# Design review: a minibinder against a DUF4258 domain-containing protein

The target is a DUF4258 domain-containing protein from Pseudomonadota, and the sequence used here may be a single domain of it.

Target sequence: MKLGIVSSHARMSMKRRGIPPLALETLFAYGRIEHAPHGSRVVYFSRVGKAALSKLHPPKQIDRWADMYAVLDPQNEVITVGYRTNRIRRH

Its site is a face of beta strands bordered by an arginine-rich helix and a basic loop. The binder, an 89-residue miniprotein, meets it with its second and third helices and the loop between them.

Starting binder sequence: SEREYLLRIGRRILRAILRRARARPGPAPSEPQAIRQLRTLMRFFERDESPEDDRADARMLRDFIEDYQEEEGDEDPELRRLLRELERV

Co-folded model of the target and the binder:
């Protein structure tokens, strides 16, 4: 999926949350798109996307980037970016 | 279930936003976007792809409230309370 316009609000959220532009580009390259009503979308790493990510990047970055999500409006503009909860697996 | 709990929180957030919108005179273009964003998150939580259903997430709702408060102000006590509840999850 091609990364479109990133709103000024989303850019501010990225700075506050420590999300570099390369991380967002990586999310759009390997992420899964979940469609919602009204044309909005959520982009996130599925299990397959997380596996692909682990093969491409240093382990420290992979821990943070694997939890990333983005919300897109119907015009394909990124309106927010954040990290989902890091769920450490139990034994 | 955690999904049901987070969906209930989402509905309480929505009610608080709608209550605030009614209290303001005139149109508020940012409020339709906020409502659309929240509904998008709640729909994402509701999708029943059962094998990998770690979709419902307290952090995503925390992010929503924090973003909303930055844009609209942090004056609503219900939103503050909900943010604190979400921090416990």
């Amino acid at each position: 999926m091609k990364l479109g316009i990133v709103s000024s609000h989303a850019r501010m959220s990225m700075k506050r949350r420590g999300i570099p532009p390369l991380a967002l580009e990586t999310l759009f390259a390997y992420g899964r798109i979940e469609h919602a009503p009204h044309g909005s979308r959520v982009v996130y790493f599925s299990r397959v996307g997380k596996a692909a990510l682990s093969k491409l990047h240093p382990p420290k970055q992979i821990d943070r980037w694997a939890d990333m999500y983005a919300v897109l409006d119907p015009q394909n503009e990124v309106i927010t970016v954040g990290y989902r909860t890091n769920r450490i697996r139990r034994h | 279930s955690e999904r049901e709990y987070l969906l209930r929180i989402g509905r309480r957030i929505l009610r608080a936003i709608l209550r605030r919108a009614r209290a303001r005179p005139g149109p508020a273009p940012s409020e339709p976007q906020a409502i659309r964003q929240l509904r998008t998150l709640m729909r994402f939580f509701e999708r029943d792809e059962s094998p990998e259903d770690d979709r419902a997430d307290a952090r995503m709702l925390r992010d929503f409230i924090e973003d909303y408060q930055e844009e609209e102000g942090d004056e609503d006590p219900e939103l503050r309370r909900l943010l604190r509840e979400l921090e416990r999850v």

All structures and binding effects described here are computed, and none has been measured. Each mutant is made from the parent, meaning the best design so far, and is compared with it. Target residues are identified as such, and all others belong to the binder.

## Helix 3 and the strand face

The first mutant combines alanine 58 to aspartate, glutamate 70 to arginine and glutamate 71 to aspartate. Ala58 has no lasting contact, Glu70 forms a salt bridge with target Arg16, and Glu71 rests against target His9 and hydrogen bonds to it. Once these swaps are introduced, the predicted interaction weakens sharply. No reliable bound pose emerges, and the starting design remains the parent. An arginine facing target Arg16 plausibly turns attraction into repulsion, though the other swaps may contribute.

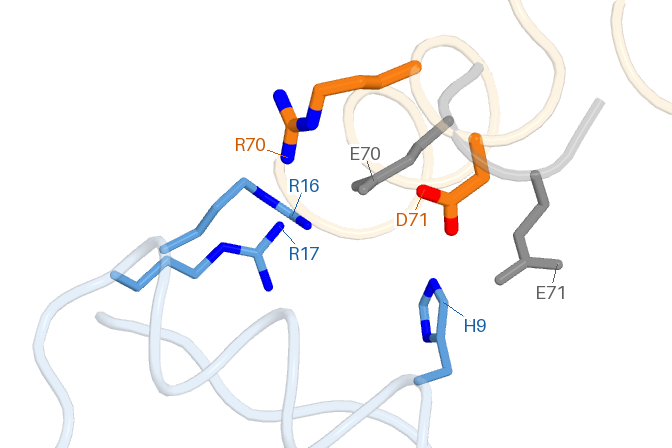
Glutamate 71 to aspartate and glutamate 70 to arginine are overlaid on the parent's pose, with old side chains gray, new ones orange, and target His9, Arg16 and Arg17 blue. Throughout, dashed lines are the polar contacts of just the one model drawn; the text counts only contacts that most of the models share.

Next come leucine 41 to valine, arginine 59 to leucine and aspartate 67 to histidine. Leu41 grazes target Val71, and Arg59 lies against target Arg84. Asp67 touches target His9, pairs with target Arg16 and Arg17, and hydrogen bonds to target Thr80. Incorporating the swaps is expected to reduce affinity greatly, so they are dropped. The binder's placement is uncertain, but histidine seems a poor substitute for a negative charge beside arginines.

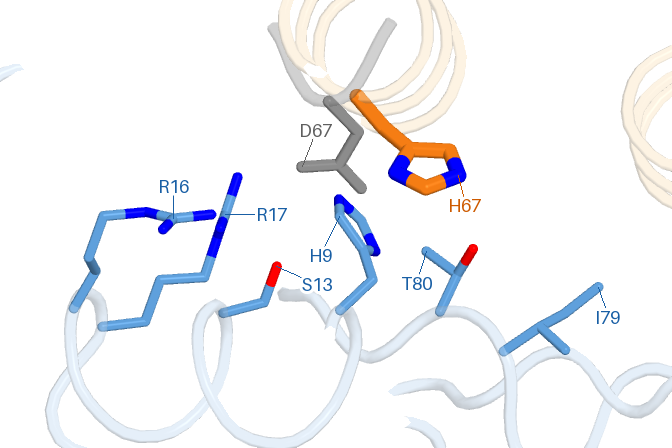
Aspartate 67 to histidine is shown with target His9, Arg16, Arg17 and Thr80.

Phenylalanine 44 to methionine is paired with arginine 55 to histidine. Phe44 sits on target Glu34, Val42 and Tyr44, while Arg55 forms a salt bridge with that glutamate and a hydrogen bond with that tyrosine. This variant is predicted to bind far less strongly and is set aside. With no dependable complex to inspect, losing the flat aromatic ring and losing the charge pair are both possible causes.

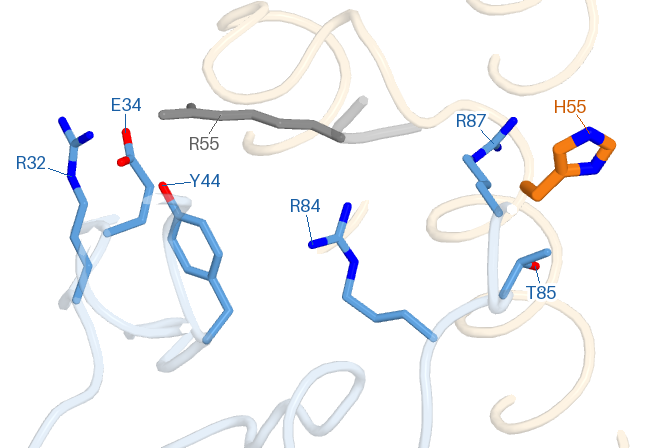
Arginine 55 to histidine is overlaid on the parent's pose near target Arg32, Glu34 and Tyr44.

Methionine 60 to alanine and glutamate 71 to alanine trim helix 3, where Met60 nestles against target Tyr69 and Arg84 and Glu71 meets target His9. Computed affinity following these swaps turns out much lower, and the parent stands. The mutant has no well-defined position on the target, perhaps because a methyl group cannot reach the surfaces that the longer side chains cover.

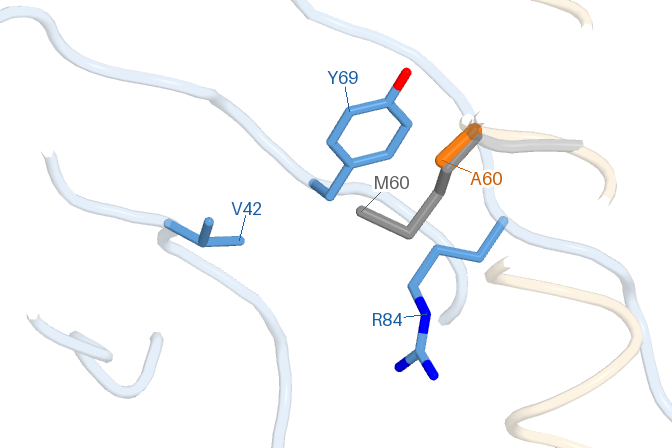
Methionine 60 to alanine is overlaid on the parent's pose beside target Val42, Tyr69 and Arg84.

## The target's basic loop and helix

Another mutant joins arginine 39 to lysine with aspartate 57 to isoleucine. Arg39 has no regular partner. Asp57 lies along target Arg84 and Thr85, hydrogen bonds to that threonine's backbone and side chain, and pairs with target Arg87. Carrying both swaps, the binder is predicted to bind far worse than the parent, which stays. Neither new residue holds a contact. Asp63 loses its hydrogen bond to target Tyr69, although Gln37, Thr40 and Glu52 now reach target Thr80, Val71 and Arg84, respectively. The likelier cause is that isoleucine cannot maintain the polar attachment to the target's loop.

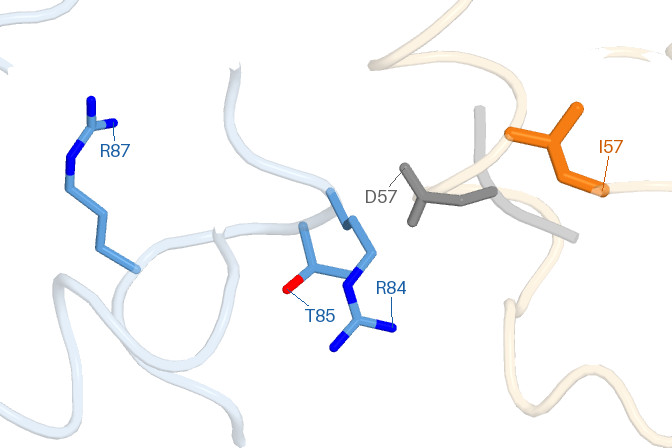
Aspartate 57 to isoleucine is shown with target Arg84, Thr85 and Arg87.

Phenylalanine 44 to alanine, aspartate 67 to asparagine and glutamate 70 to proline alter the ring on the target's strands and the acids facing its basic helix. Once they are introduced, the modelled interaction weakens severely, and none is kept. No trustworthy pose results. Lost packing, lost charge and a proline that interrupts helical hydrogen bonding could each be responsible.

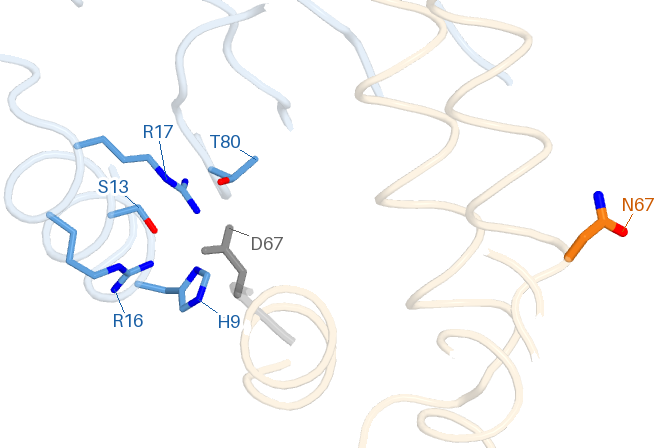
Aspartate 67 to asparagine is overlaid on the parent's pose among target His9, Arg16, Arg17 and Thr80.

Glutamine 37 to alanine accompanies aspartate 63 to glutamate and aspartate 67 to proline. Gln37 touches target Ile79, both aspartates pair with target Arg17, and Asp63 also hydrogen bonds to target Tyr69. Incorporating this set is expected to cut affinity steeply, leaving the parent in place. The bound arrangement is unresolved. Proline is a natural suspect, since it removes a charge and may distort helix 3.

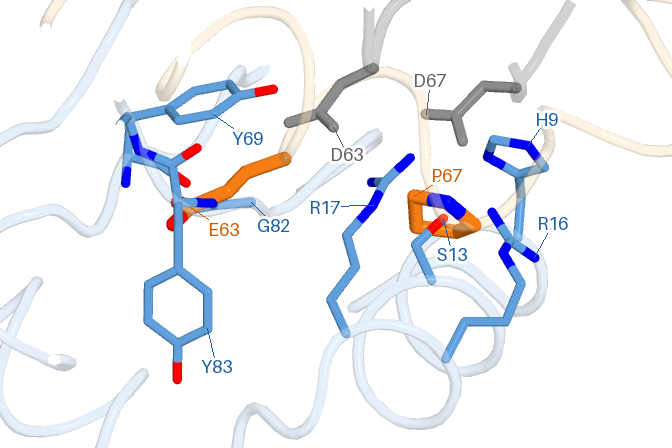
Aspartate 67 to proline and aspartate 63 to glutamate are overlaid on the parent's pose near target Arg16, Arg17 and Tyr69.

## Helix 2 across the strands

Leucine 41 to tyrosine, phenylalanine 44 to leucine and aspartate 57 to serine come together. They affect, in turn, a glancing contact with target Val71, the packing around target Val42, and the bonds to target Thr85 and Arg87. By prediction, this variant binds much less strongly, and it is discarded. It cannot be placed with confidence. Tyrosine may crowd the interface, while leucine and serine may preserve too little of the original contacts.

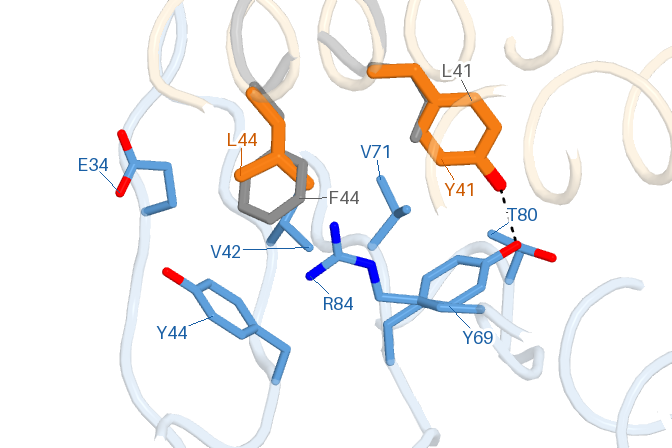
Phenylalanine 44 to leucine and leucine 41 to tyrosine are shown with target Glu34, Val42, Tyr44 and Val71.

The next swaps are glutamine 37 to methionine, arginine 47 to lysine and glutamate 71 to serine. Gln37 meets target Ile79, Arg47 in the binder's loop forms a salt bridge with target Glu34, and Glu71 bonds to target His9. Predicted affinity turns out far lower, so the parent is retained. No credible pose is available, and the original contacts do not explain so large a loss from fairly mild swaps.

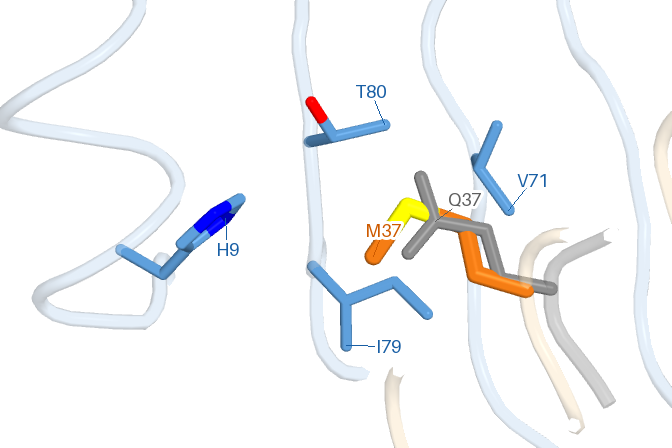
Glutamine 37 to methionine is shown with target His9, Val71, Ile79 and Thr80.

Glutamine 33 to methionine is combined with phenylalanine 44 to tryptophan and arginine 47 to glutamine. Gln33 only brushes target Ile79, whereas Phe44 and Arg47 both lean on target Glu34. Carrying these swaps, the binder is expected to bind much worse than the parent, and they go no further. Its docking is unclear. Tryptophan may be too bulky for the phenylalanine's space, and glutamine cannot form the salt bridge.

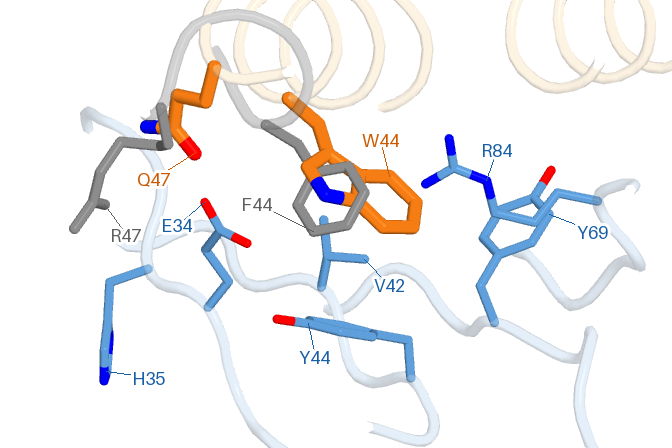
Phenylalanine 44 to tryptophan and arginine 47 to glutamine are shown with target Glu34, Val42 and Tyr44.

## The charges of helix 3 and the connecting loop

Aspartate 63 to asparagine and glutamate 71 to methionine each remove an acid. Asp63 pairs with target Arg17 and hydrogen bonds to target Tyr69, and Glu71 hydrogen bonds to target His9. Once both are introduced, the predicted interaction strengthens, and this mutant becomes the parent. Asn63 gives up the salt bridge but stays against target Arg17, keeps the bond to target Tyr69 and adds one to the backbone of target Tyr83. Met71 rests on target His9 without a hydrogen bond, and Arg59 gains one to target Asn86. Unlike aspartate, asparagine can donate hydrogen bonds from its side chain, which may suit this spot, but the methionine could equally supply the gain.

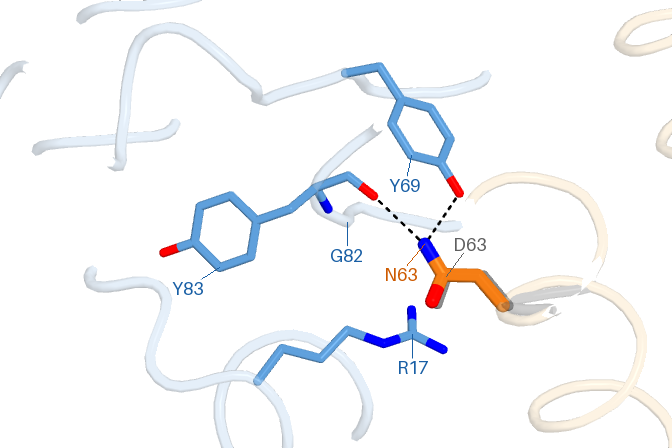
Aspartate 63 to asparagine is shown with target Arg17, Tyr69, Gly82 and Tyr83.

On this parent, phenylalanine 44 to lysine is paired with aspartate 67 to leucine. Phe44 now touches target Arg84 as well as its strand partners, and Asp67 still bridges target Arg16 and Arg17. Incorporating the pair is predicted to reduce affinity heavily, and it is rejected. No convincing complex forms in the model. Plausibly both swaps mismatch their surroundings, with a charge replacing a packed ring and a hydrocarbon facing arginines.

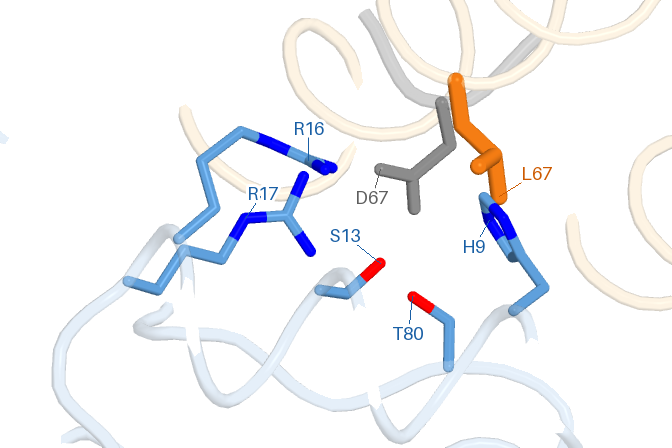
Aspartate 67 to leucine is overlaid on the parent's pose beside target His9, Arg16, Arg17 and Thr80.

Arginine 47 to alanine and glutamate 49 to arginine change the binder's loop. Here Arg47 lies on target Glu34 and Tyr44, close to the like charge of target Arg84, and Glu49 pairs with target Arg32. The variant is predicted to bind less strongly and is not adopted. Ala47 retains only the contact with target Glu34, while Arg49 loses the salt bridge and approaches target Arg84. Reduced packing and a poorly placed positive charge are reasonable explanations.

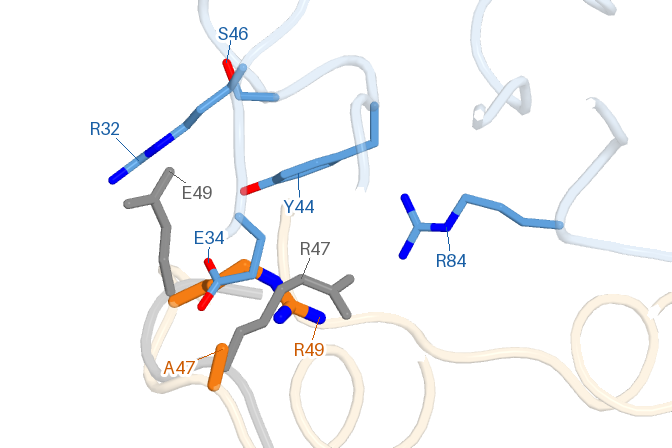
Glutamate 49 to arginine and arginine 47 to alanine are shown with target Arg32, Glu34, Tyr44 and Arg84.

Alanine 56 to arginine, alanine 58 to valine and aspartate 67 to glutamate follow. Ala56 skims target Arg84 and Thr85, Ala58 shares a backbone hydrogen bond with that arginine, and Asp67 engages the target's basic helix. Modelled affinity following the swaps turns out far lower, with no settled pose, and the parent is unchanged. Glutamate keeps the charge but may be too long, or Arg56 may be repelled by the target's basic loop.

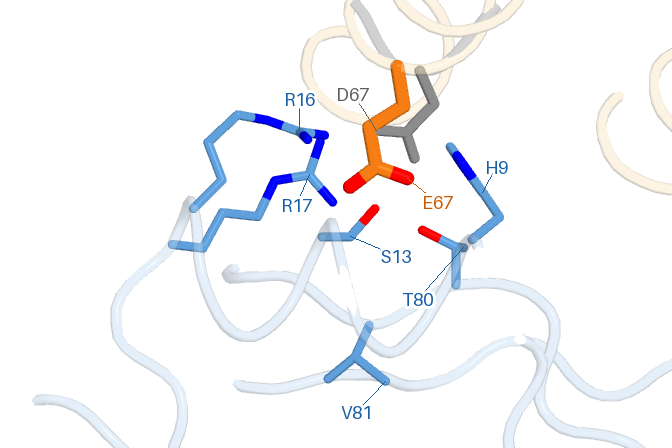
Aspartate 67 to glutamate is overlaid on the parent's pose near target Ser13, Arg16, Arg17 and Thr80.

Leucine 41 to isoleucine comes with arginine 47 to glutamine and aspartate 67 to leucine. Leu41 lightly touches target Val71, Arg47 covers target Glu34 and Tyr44, and Asp67 bonds to target Arg16, Arg17 and Thr80. Carrying this set, the binder is computed to bind far worse than the parent, which is kept. Its position is again indeterminate. The recurrence of Leu67 with different companions points toward the missing aspartate without proving it responsible.

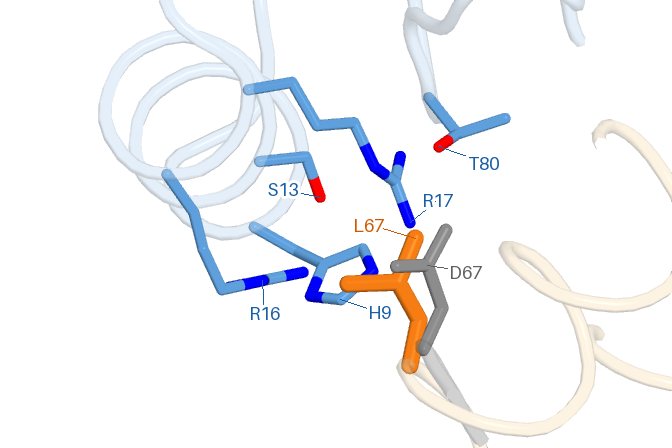
Aspartate 67 to leucine is overlaid on the parent's pose with target His9, Ser13, Arg16, Arg17 and Thr80.

## Helix 2 and the start of helix 3

A further mutant carries tyrosine 5 to arginine, arginine 43 to alanine and arginine 59 to glutamine. Tyr5, in helix 1, has no persistent target contact, and Arg43 lies over target Ala36 and Pro37. Arg59 touches target Thr85, hydrogen bonds to target Asn86 and shares a backbone bond with target Arg84. Once the swaps are introduced, the predicted interaction persists essentially unaltered, so they are not carried forward. Ala43 still meets target Pro37, and Gln59 rests against target Arg84 and Thr85. Thr40 gains a hydrogen bond to target Ser40 and contact with target Val71, while Ala56 settles onto target Arg84. These gains may offset the losses.

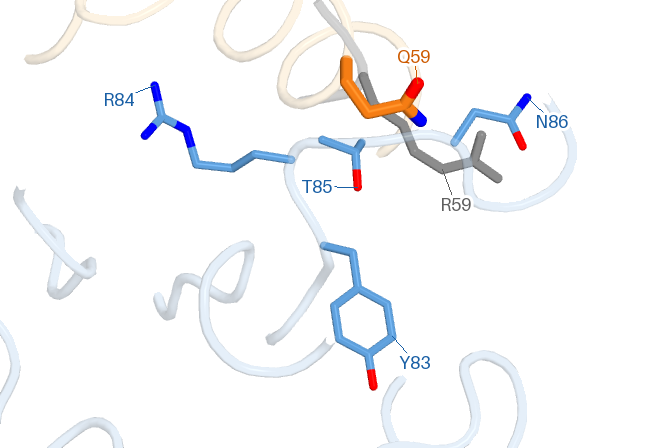
Arginine 59 to glutamine is shown with target Tyr83, Arg84, Thr85 and Asn86.

Glutamate 49 to tyrosine is tried with arginine 59 to glutamine and arginine 62 to glutamine. Glu49 pairs with target Arg32, Arg59 bonds to the target's basic loop, and Arg62 just reaches target Asn86. This variant is expected to bind about as strongly as the parent, which remains. Tyr49 and Gln62 find no stable partners, Gln59 again lies on target Arg84 and Thr85, and Ala56 moves against that arginine. The Glu49 salt bridge appears dispensable in this setting.

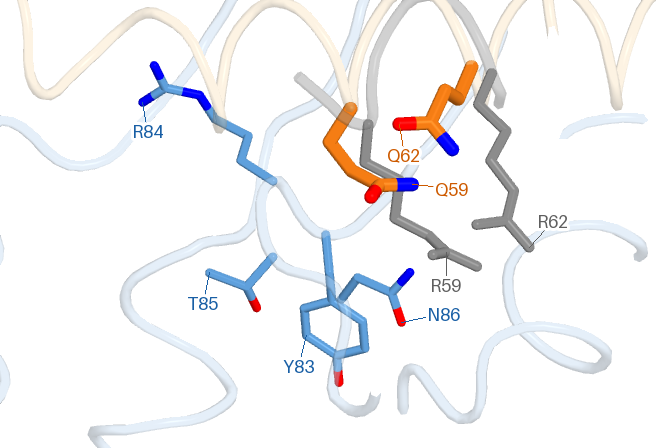
Arginine 59 to glutamine and arginine 62 to glutamine are shown with target Arg84, Thr85 and Asn86.

Glutamine 37 to isoleucine joins arginine 43 to alanine and arginine 59 to glutamine. Gln37 touches target Ile79, Arg43 covers target Ala36 and Pro37, and Arg59 runs along target Arg84 to Asn86. Predicted affinity following these swaps turns out higher, and all are kept. Ile37 contacts target His9 and Thr80 as well as Ile79, while Ala43 and Gln59 sit as they do in the mutant with Arg5. Arg36 gains contact with target Asp73 and Ile79, and Thr40 leaves target Ala36 and hydrogen bonds to target Ser40. Since the same arginine swaps are neutral alongside Arg5, the branched, nonpolar isoleucine is the likely source of the gain, though it is never tested alone.

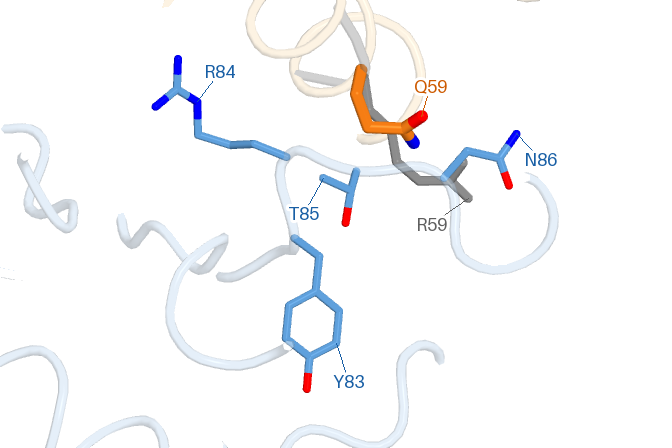
Arginine 59 to glutamine is shown beside target Tyr83, Arg84, Thr85 and Asn86.

## The whole interface

The best design overall carries glutamine 37 to isoleucine, arginine 43 to alanine, arginine 59 to glutamine, aspartate 63 to asparagine and glutamate 71 to methionine. It is predicted to bind better than the starting design, and its interface is modelled with confidence.

Final binder sequence: SEREYLLRIGRRILRAILRRARARPGPAPSEPQAIRILRTLMAFFERDESPEDDRADAQMLRNFIEDYQEMEGDEDPELRRLLRELERV

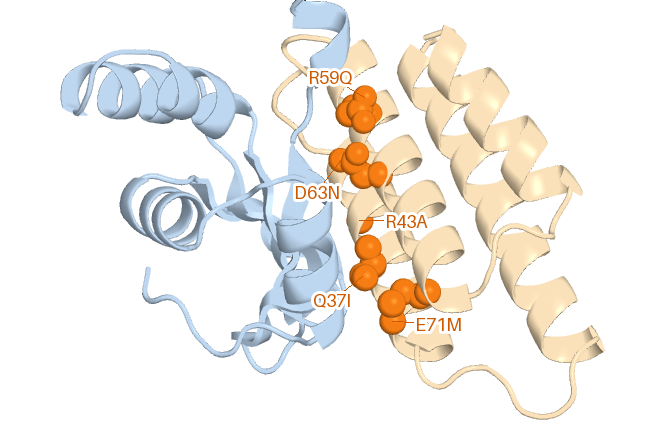
The final complex is shown with the target pale blue, the binder pale orange, and side chains that differ from the start as orange spheres.

Across the target's strands, the predictions favor nonpolar side chains of matching shape: Ile37 by target Ile79 and Thr80, Phe44 on target Glu34, Val42 and Tyr44, and Met60 against target Tyr69. They favor acids facing particular target arginines, with Asp67 at Arg16 and Arg17, Glu70 at Arg16, and Asp57 at the basic loop, where its final partner is target Arg84. Neutral residues are preferred as a pair at positions 63 and 71, where asparagine supplies hydrogen bonds and methionine ends up against target Met12. Positions 43, 59 and 62 appear not to need arginine.

The predictions argue against prolines in helix 3 and new positive charges near the target's arginines. Every mutant that replaces Phe44, Asp57 or Asp67 is predicted to bind far worse, even with a similar side chain. Each carries other swaps too, so individual costs remain inferred, but the favored course is to preserve these residues while refining the packing and hydrogen bonds around them.